A nanobody against an MliC family protein from Paraglaciecola

The target was a Paraglaciecola protein of the MliC family, a group known for inhibiting lysozyme. Its site combined strands bearing aromatic and charged side chains with a short helical segment, several loops and the N-terminal stretch. The binder was a 125-residue nanobody.

Target sequence, possibly one domain of the protein: MFRFHKKYILLIVSMVLTACGQSTEMTSEQEYYEVTYDCERGQPILVHFYKEQELAELIREGQVTELKQEPSASGYYYTNMKVSIRGKGNELTLEIGRMAAITCRAR

Starting nanobody: DVQLVESGGGLVQPGGSLRLSCAASGRTFRLSAFGWFRQAPGKAREFVVAINDKGRTKDAVSLEGRFTISRDNAKNTVYLQINSLRPEDTAVYYCASDPFAKLSEVEEESDYLYWGQGTLVTVSS

Residues are numbered sequentially along each chain, not by an antibody scheme. All structures and outcomes here were computed, and none was measured. Each trial altered the nanobody and was compared with the incumbent, the best design up to that point.

The first trial, E105D in CDR3, was predicted to be tolerated. The glutamate had rested against target S74 and hydrogen-bonded to it, and the shorter aspartate did the same. Either carboxylate evidently could reach the serine, and with no gain the starting design remained the incumbent.

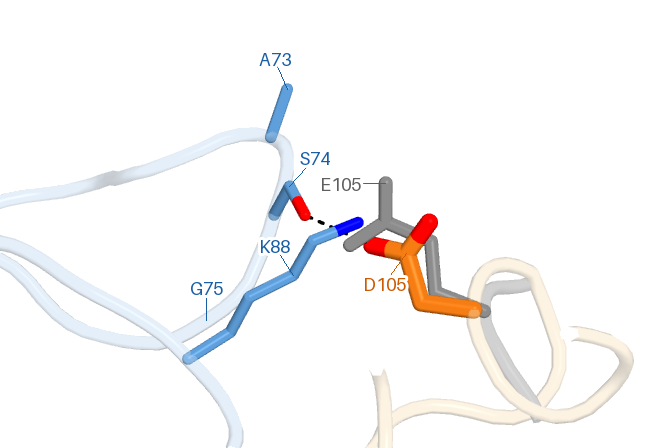
E105D is shown near target S74 and K88, with the old side chain gray, the new one orange and target residues blue. These views use one predicted model apiece and draw its polar contacts as dashes; the text counts only contacts that most of the models share.

With T28R in CDR1, predicted affinity fell. The threonine had nestled against target F2, F4 and Y33, with a backbone hydrogen bond to Y33. The variant could not be placed reliably on the target, perhaps because a long, charged side chain fitted poorly among these rings.

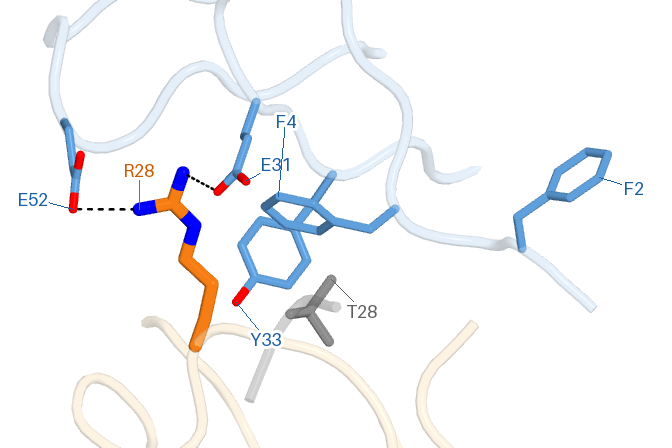
T28R is shown with target F2, F4 and Y33.

F100V in CDR3 was expected to be a weaker binder. The phenylalanine had lain against target F49, K51, Y76 and Y78, a largely aromatic patch. No dependable complex emerged with valine, which is hydrophobic too but was probably too small to span that surface.

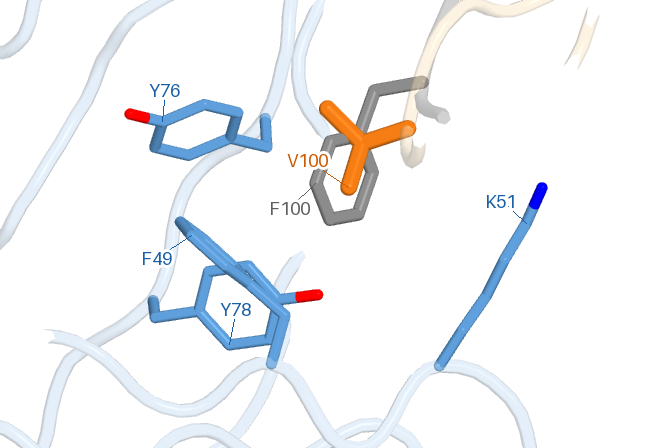
F100V is shown with target F49, K51, Y76 and Y78.

L31K in CDR1 left predicted affinity about level and was not kept. The leucine had touched target Y33 and E52. Lysine gave up that packing for a salt bridge to E52 and preserved the backbone hydrogen bond to target K51. Small gains appeared elsewhere, but binder R30 lost its bridges to target E31 and E52, so the new charge seemed mainly to replace an existing pairing.

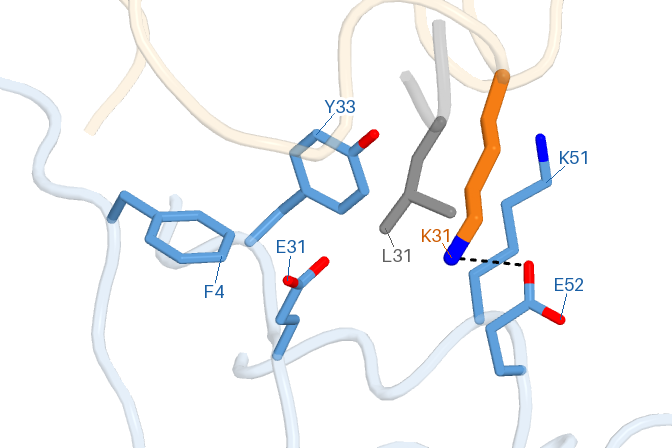
L31K is shown with target Y33, K51 and E52.

The CDR1 pair R30N/S32F ranked alongside the incumbent, which stayed. The arginine's salt bridges to target E31 and E52 disappeared, as did the serine's slight touch on target Y33, and neither new residue made a lasting contact. Binder F100 picked up Y33 while binder T28 lost it. The arginine's bridges thus appeared dispensable, at least in this combination.

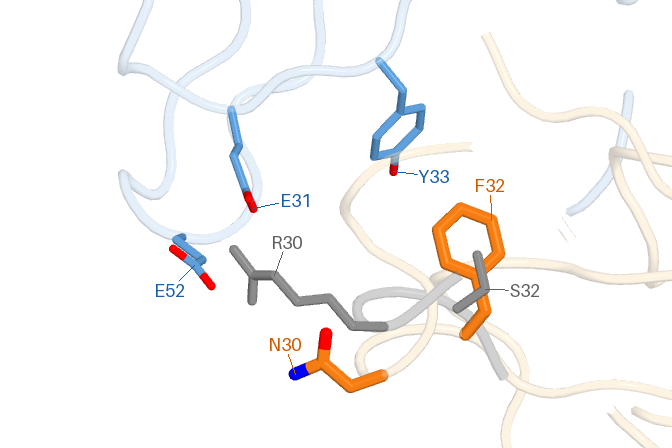
R30N/S32F is shown with target E31, Y33 and E52.

D98E/Y114P in CDR3 was predicted to be severely damaging, and its position on the target became uncertain. The aspartate had only grazed target G89, whereas the tyrosine had packed against target M1 and F2 and hydrogen-bonded to the F2 backbone. Proline removes the aromatic ring and constrains the chain, a plausible cause, although the substitutions were not tested separately.

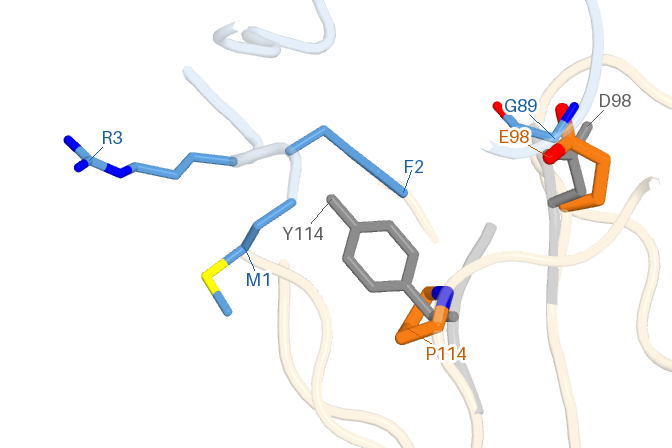
D98E/Y114P is laid onto the earlier design's pose, beside target M1, F2 and G89.

L113I, also in CDR3, ranked worse. The leucine had fitted against target F2, G89 and N90, and its isomer yielded no convincing binding mode. Isoleucine branches closer to the backbone, so shape probably mattered here as well as hydrophobicity.

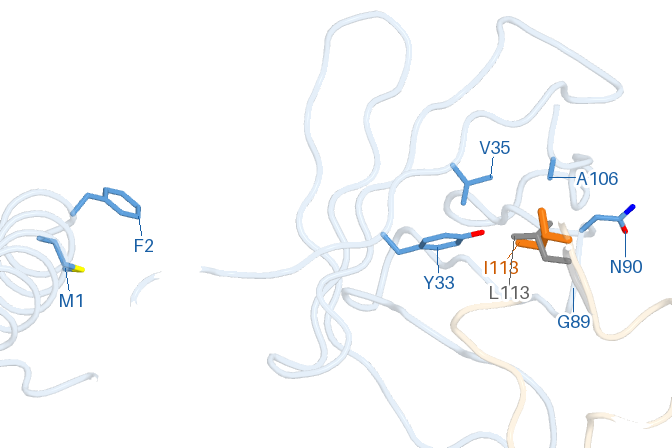
L113I is shown with target F2, G89 and N90.

At the end of CDR3, Y114W was predicted to be advantageous. Tryptophan gave up the tyrosine's contact with target M1 and its hydrogen bond to the target F2 backbone, but packed against both F2 and target Y33. Binder D1 also came to touch target R3. The broader ring system likely made better use of these aromatic neighbours, and the variant became the incumbent.

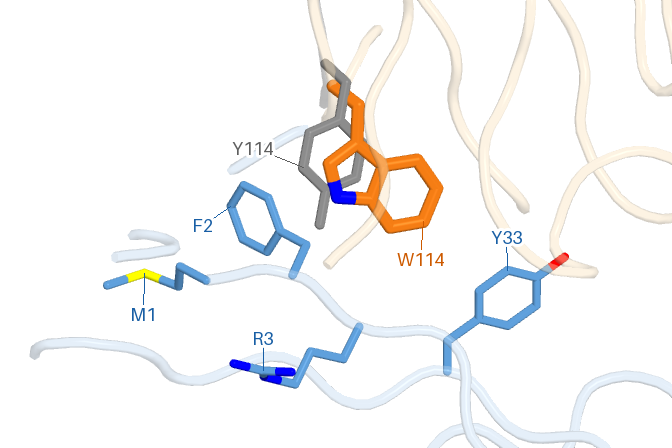
Y114W is shown with target M1, F2 and Y33.

For R27L/P99D, predicted affinity fell steeply, and no reliable complex was obtained. In CDR1 the arginine had touched target F4 and K6, despite sharing the lysine's charge, and had formed a salt bridge with target E29. In CDR3 the proline had rested on target Y33, its backbone hydrogen-bonded to target K51. Losing the bridge or replacing a rigid, nonpolar ring with a carboxylate could each have contributed.

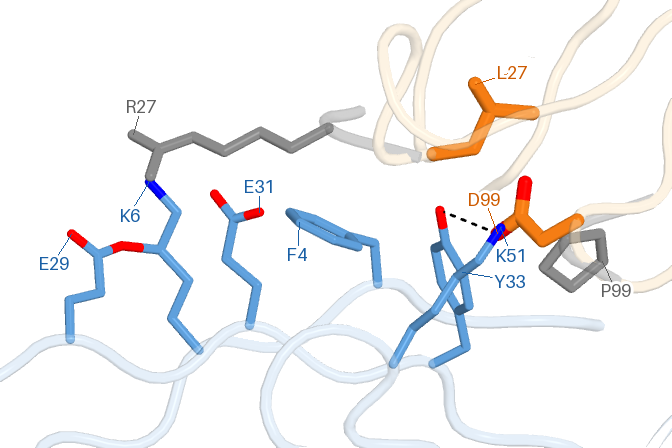
R27L/P99D is shown with target F4, K6, E29, Y33 and K51.

S110D in CDR3 made no appreciable difference to the ranking and was set aside. Like the serine, the aspartate only brushed target K88 and G89. It formed no salt bridge with the lysine, and the one that binder E105 made in the incumbent was lost. Merely adding an acid near K88 brought no predicted benefit.

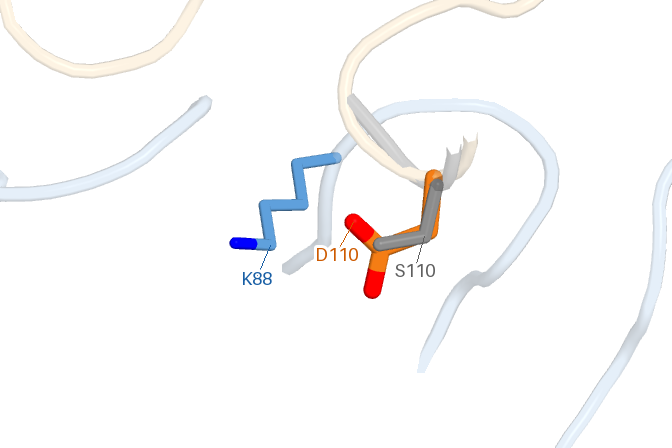
S110D is shown with target K88.

K102L in CDR3 was expected to bind more weakly. The lysine had donated a hydrogen bond to the backbone of target S72, which leucine cannot do with its side chain, and the new residue found no persistent contact. The backbone hydrogen bond between binder V2 and target F2 also vanished. This target loop appeared to favor a long, positively charged partner.

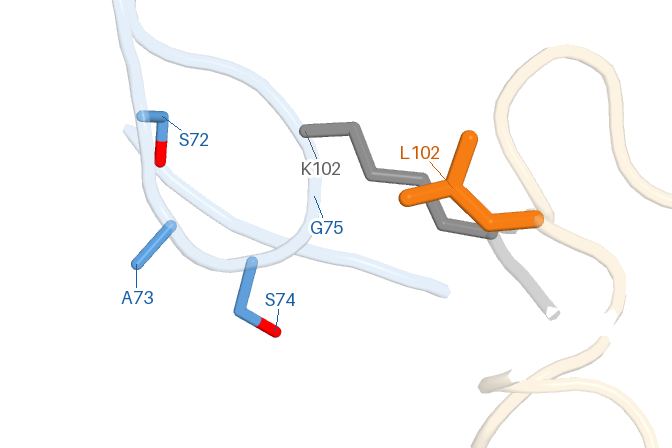
K102L is shown with target S72, A73, S74 and G75.

R27I/L31W in CDR1 ranked worse. Isoleucine exchanged the arginine's contacts with target F4, K6 and E29 for packing on target Y33. Tryptophan kept the leucine's backbone bond to target K51, packed against Y33, K51 and E52, and added a hydrogen bond to E52. Meanwhile binder V2, T28 and F100 each lost some contact. A richer local interface therefore did not ensure a better design, though neither substitution could be blamed alone.

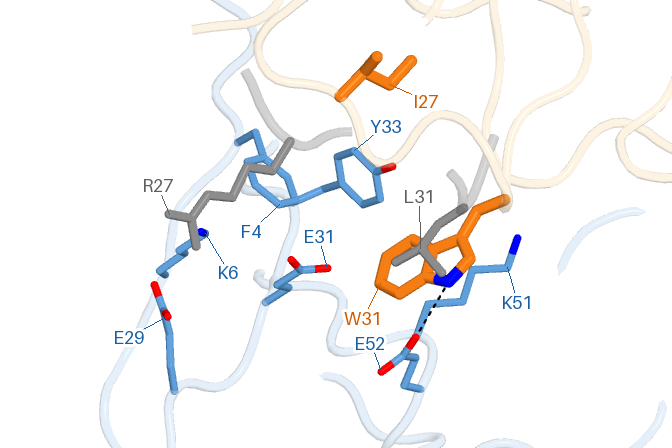
R27I/L31W is shown with target F4, K6, E29, Y33, K51 and E52.

W114E was predicted to be highly damaging. The CDR3 tryptophan had covered target F2 and Y33, and with glutamate the nanobody had no well-defined placement. Together with the tyrosine and proline variants, this suggested that the position needed a broad aromatic face.

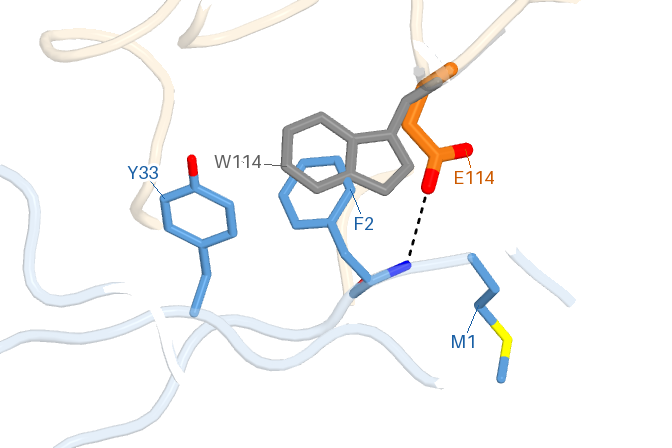
W114E is shown with target F2 and Y33.

With K102Q in CDR3, predicted affinity dropped sharply. The lysine had hydrogen-bonded to the target S72 backbone, and although glutamine can also donate such a bond, no trustworthy complex resulted. Both replacements were shorter and neutral, pointing to reach or charge as the requirement. The contacts did not explain why glutamine fared worse than leucine.

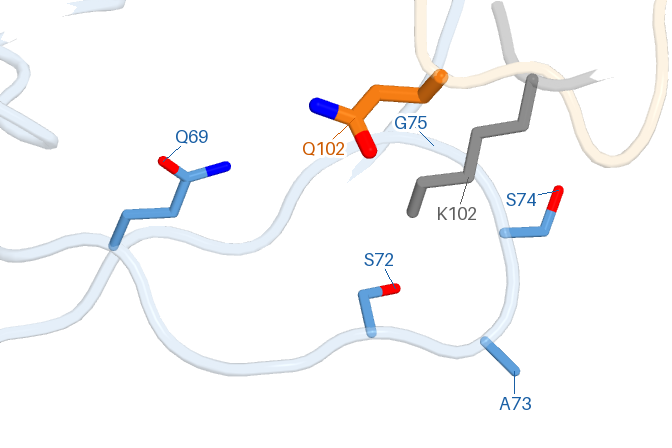
K102Q is shown with target S72, A73, S74 and G75.

D111T in CDR3 was expected to be a much stronger binder. The aspartate had formed a salt bridge with target K88, whereas threonine only skimmed K88 and G89. Binder E108 took over the bridge, and binder D1 left target R3. Removing a charge from this acidic stretch may have eased repulsion and let a better-placed carboxylate meet the lysine, though the contacts alone hardly accounted for so large a gain. The new incumbent carried D111T and Y114W.

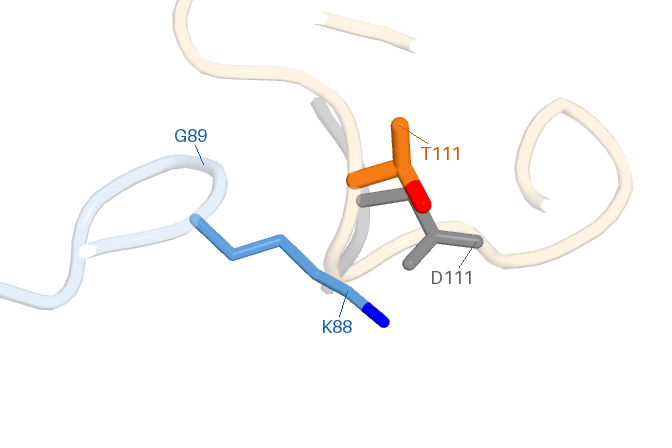
D111T is shown with target K88 and G89.

In CDR2, D53F ranked far worse. The aspartate's salt bridge to target K51 gave way to simple packing, while binder F100 lost its contact with K51 and binder K102 lost target A73. No other acid stepped in, so this charge pair probably helped hold the lysine and the neighbouring interface in place.

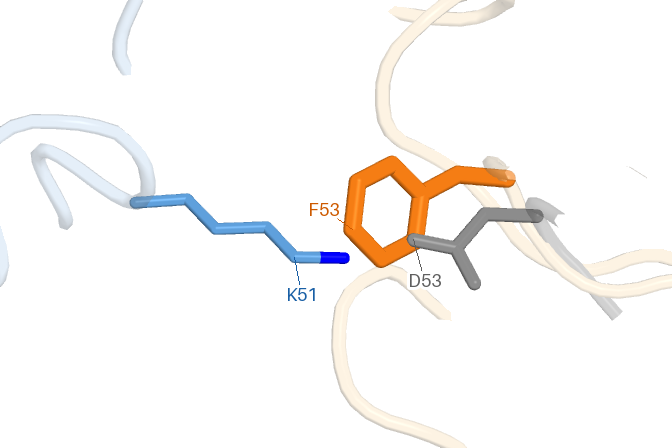
D53F is shown with target K51.

S32L/E109D raised predicted affinity. In CDR1, leucine replaced the serine's hydrogen bond to target Y33 with packing against it. Binder R27 also reached Y33, and binder T28 traded its packing there for a hydrogen bond to target E31. Position 109 in CDR3 had no sustained target contact before or after. Better coverage of Y33 was a plausible explanation, but an indirect effect of E109D could not be excluded, and both substitutions passed into the incumbent.

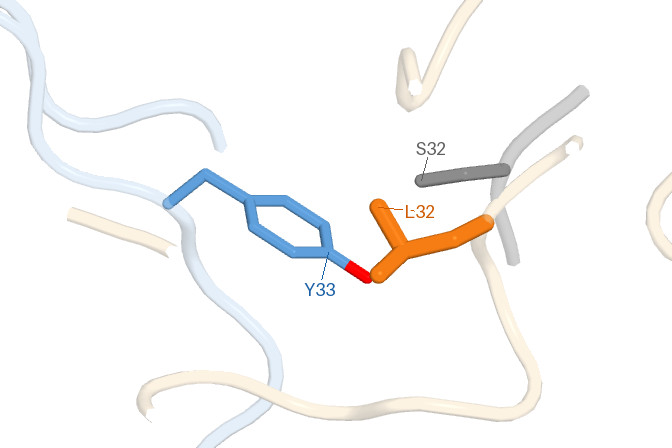
S32L is shown with target Y33.

R30S/L31I in CDR1 was expected to be a much weaker binder. Serine lost the arginine's salt bridge to target E52 and scarcely reached target E31. Isoleucine reproduced the leucine's packing on target Y33, K51 and E52 and its backbone bond to K51. Binder R27 and T28 reversed their recent changes in contact. Since losing R30 had been tolerated in another background, the missing bridge was an incomplete explanation, and a shift in loop shape may have contributed.

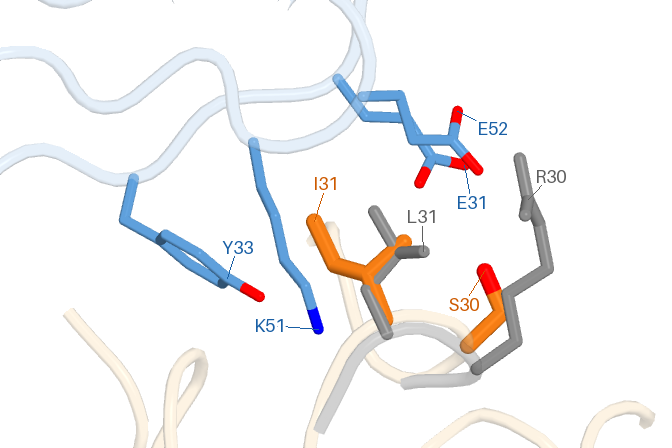
R30S/L31I is shown with target E31, Y33, K51 and E52.

The best design overall carried S32L/E109D/D111T/Y114W. It ranked far better than the starting nanobody, and its interface was predicted with confidence.

Final nanobody: DVQLVESGGGLVQPGGSLRLSCAASGRTFRLLAFGWFRQAPGKAREFVVAINDKGRTKDAVSLEGRFTISRDNAKNTVYLQINSLRPEDTAVYYCASDPFAKLSEVEEDSTYLWWGQGTLVTVSS

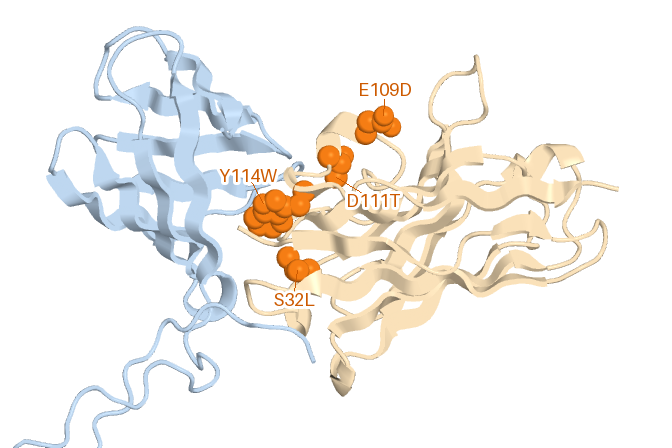
The final complex is shown with the target pale blue, the binder pale orange and the side chains that differ from the start as orange spheres.

Taken together, the predictions favored a binder that covered the target's aromatic surfaces. Target Y33 was the hub, surrounded by binder V2, R27, L31, L32, P99 and W114, with tryptophan the best residue tried at 114. The patch of target F49, Y76 and Y78 preferred phenylalanine at binder position 100, and target G89 and N90 preferred leucine at 113. Among polar contacts, the predictions favored aspartate at binder position 53 for target K51, lysine at 102 for the target's S72 to G75 loop, and either acid at 105 for target S74. Threonine at 111 was preferred to aspartate, leaving binder E108 to pair with target K88.

The predictions disfavored arginine in place of the compact binder T28, valine at 100, isoleucine at 113, glutamate at 114, and the neutral replacements tried at 53 and 102. Binder R27, P99 and the R30 and L31 pair seemed prudent to keep, though that evidence came mostly from combined substitutions. Extra salt bridges were no reliable guide to predicted affinity, which appeared to depend more on where each charge sat and how well each side chain fitted.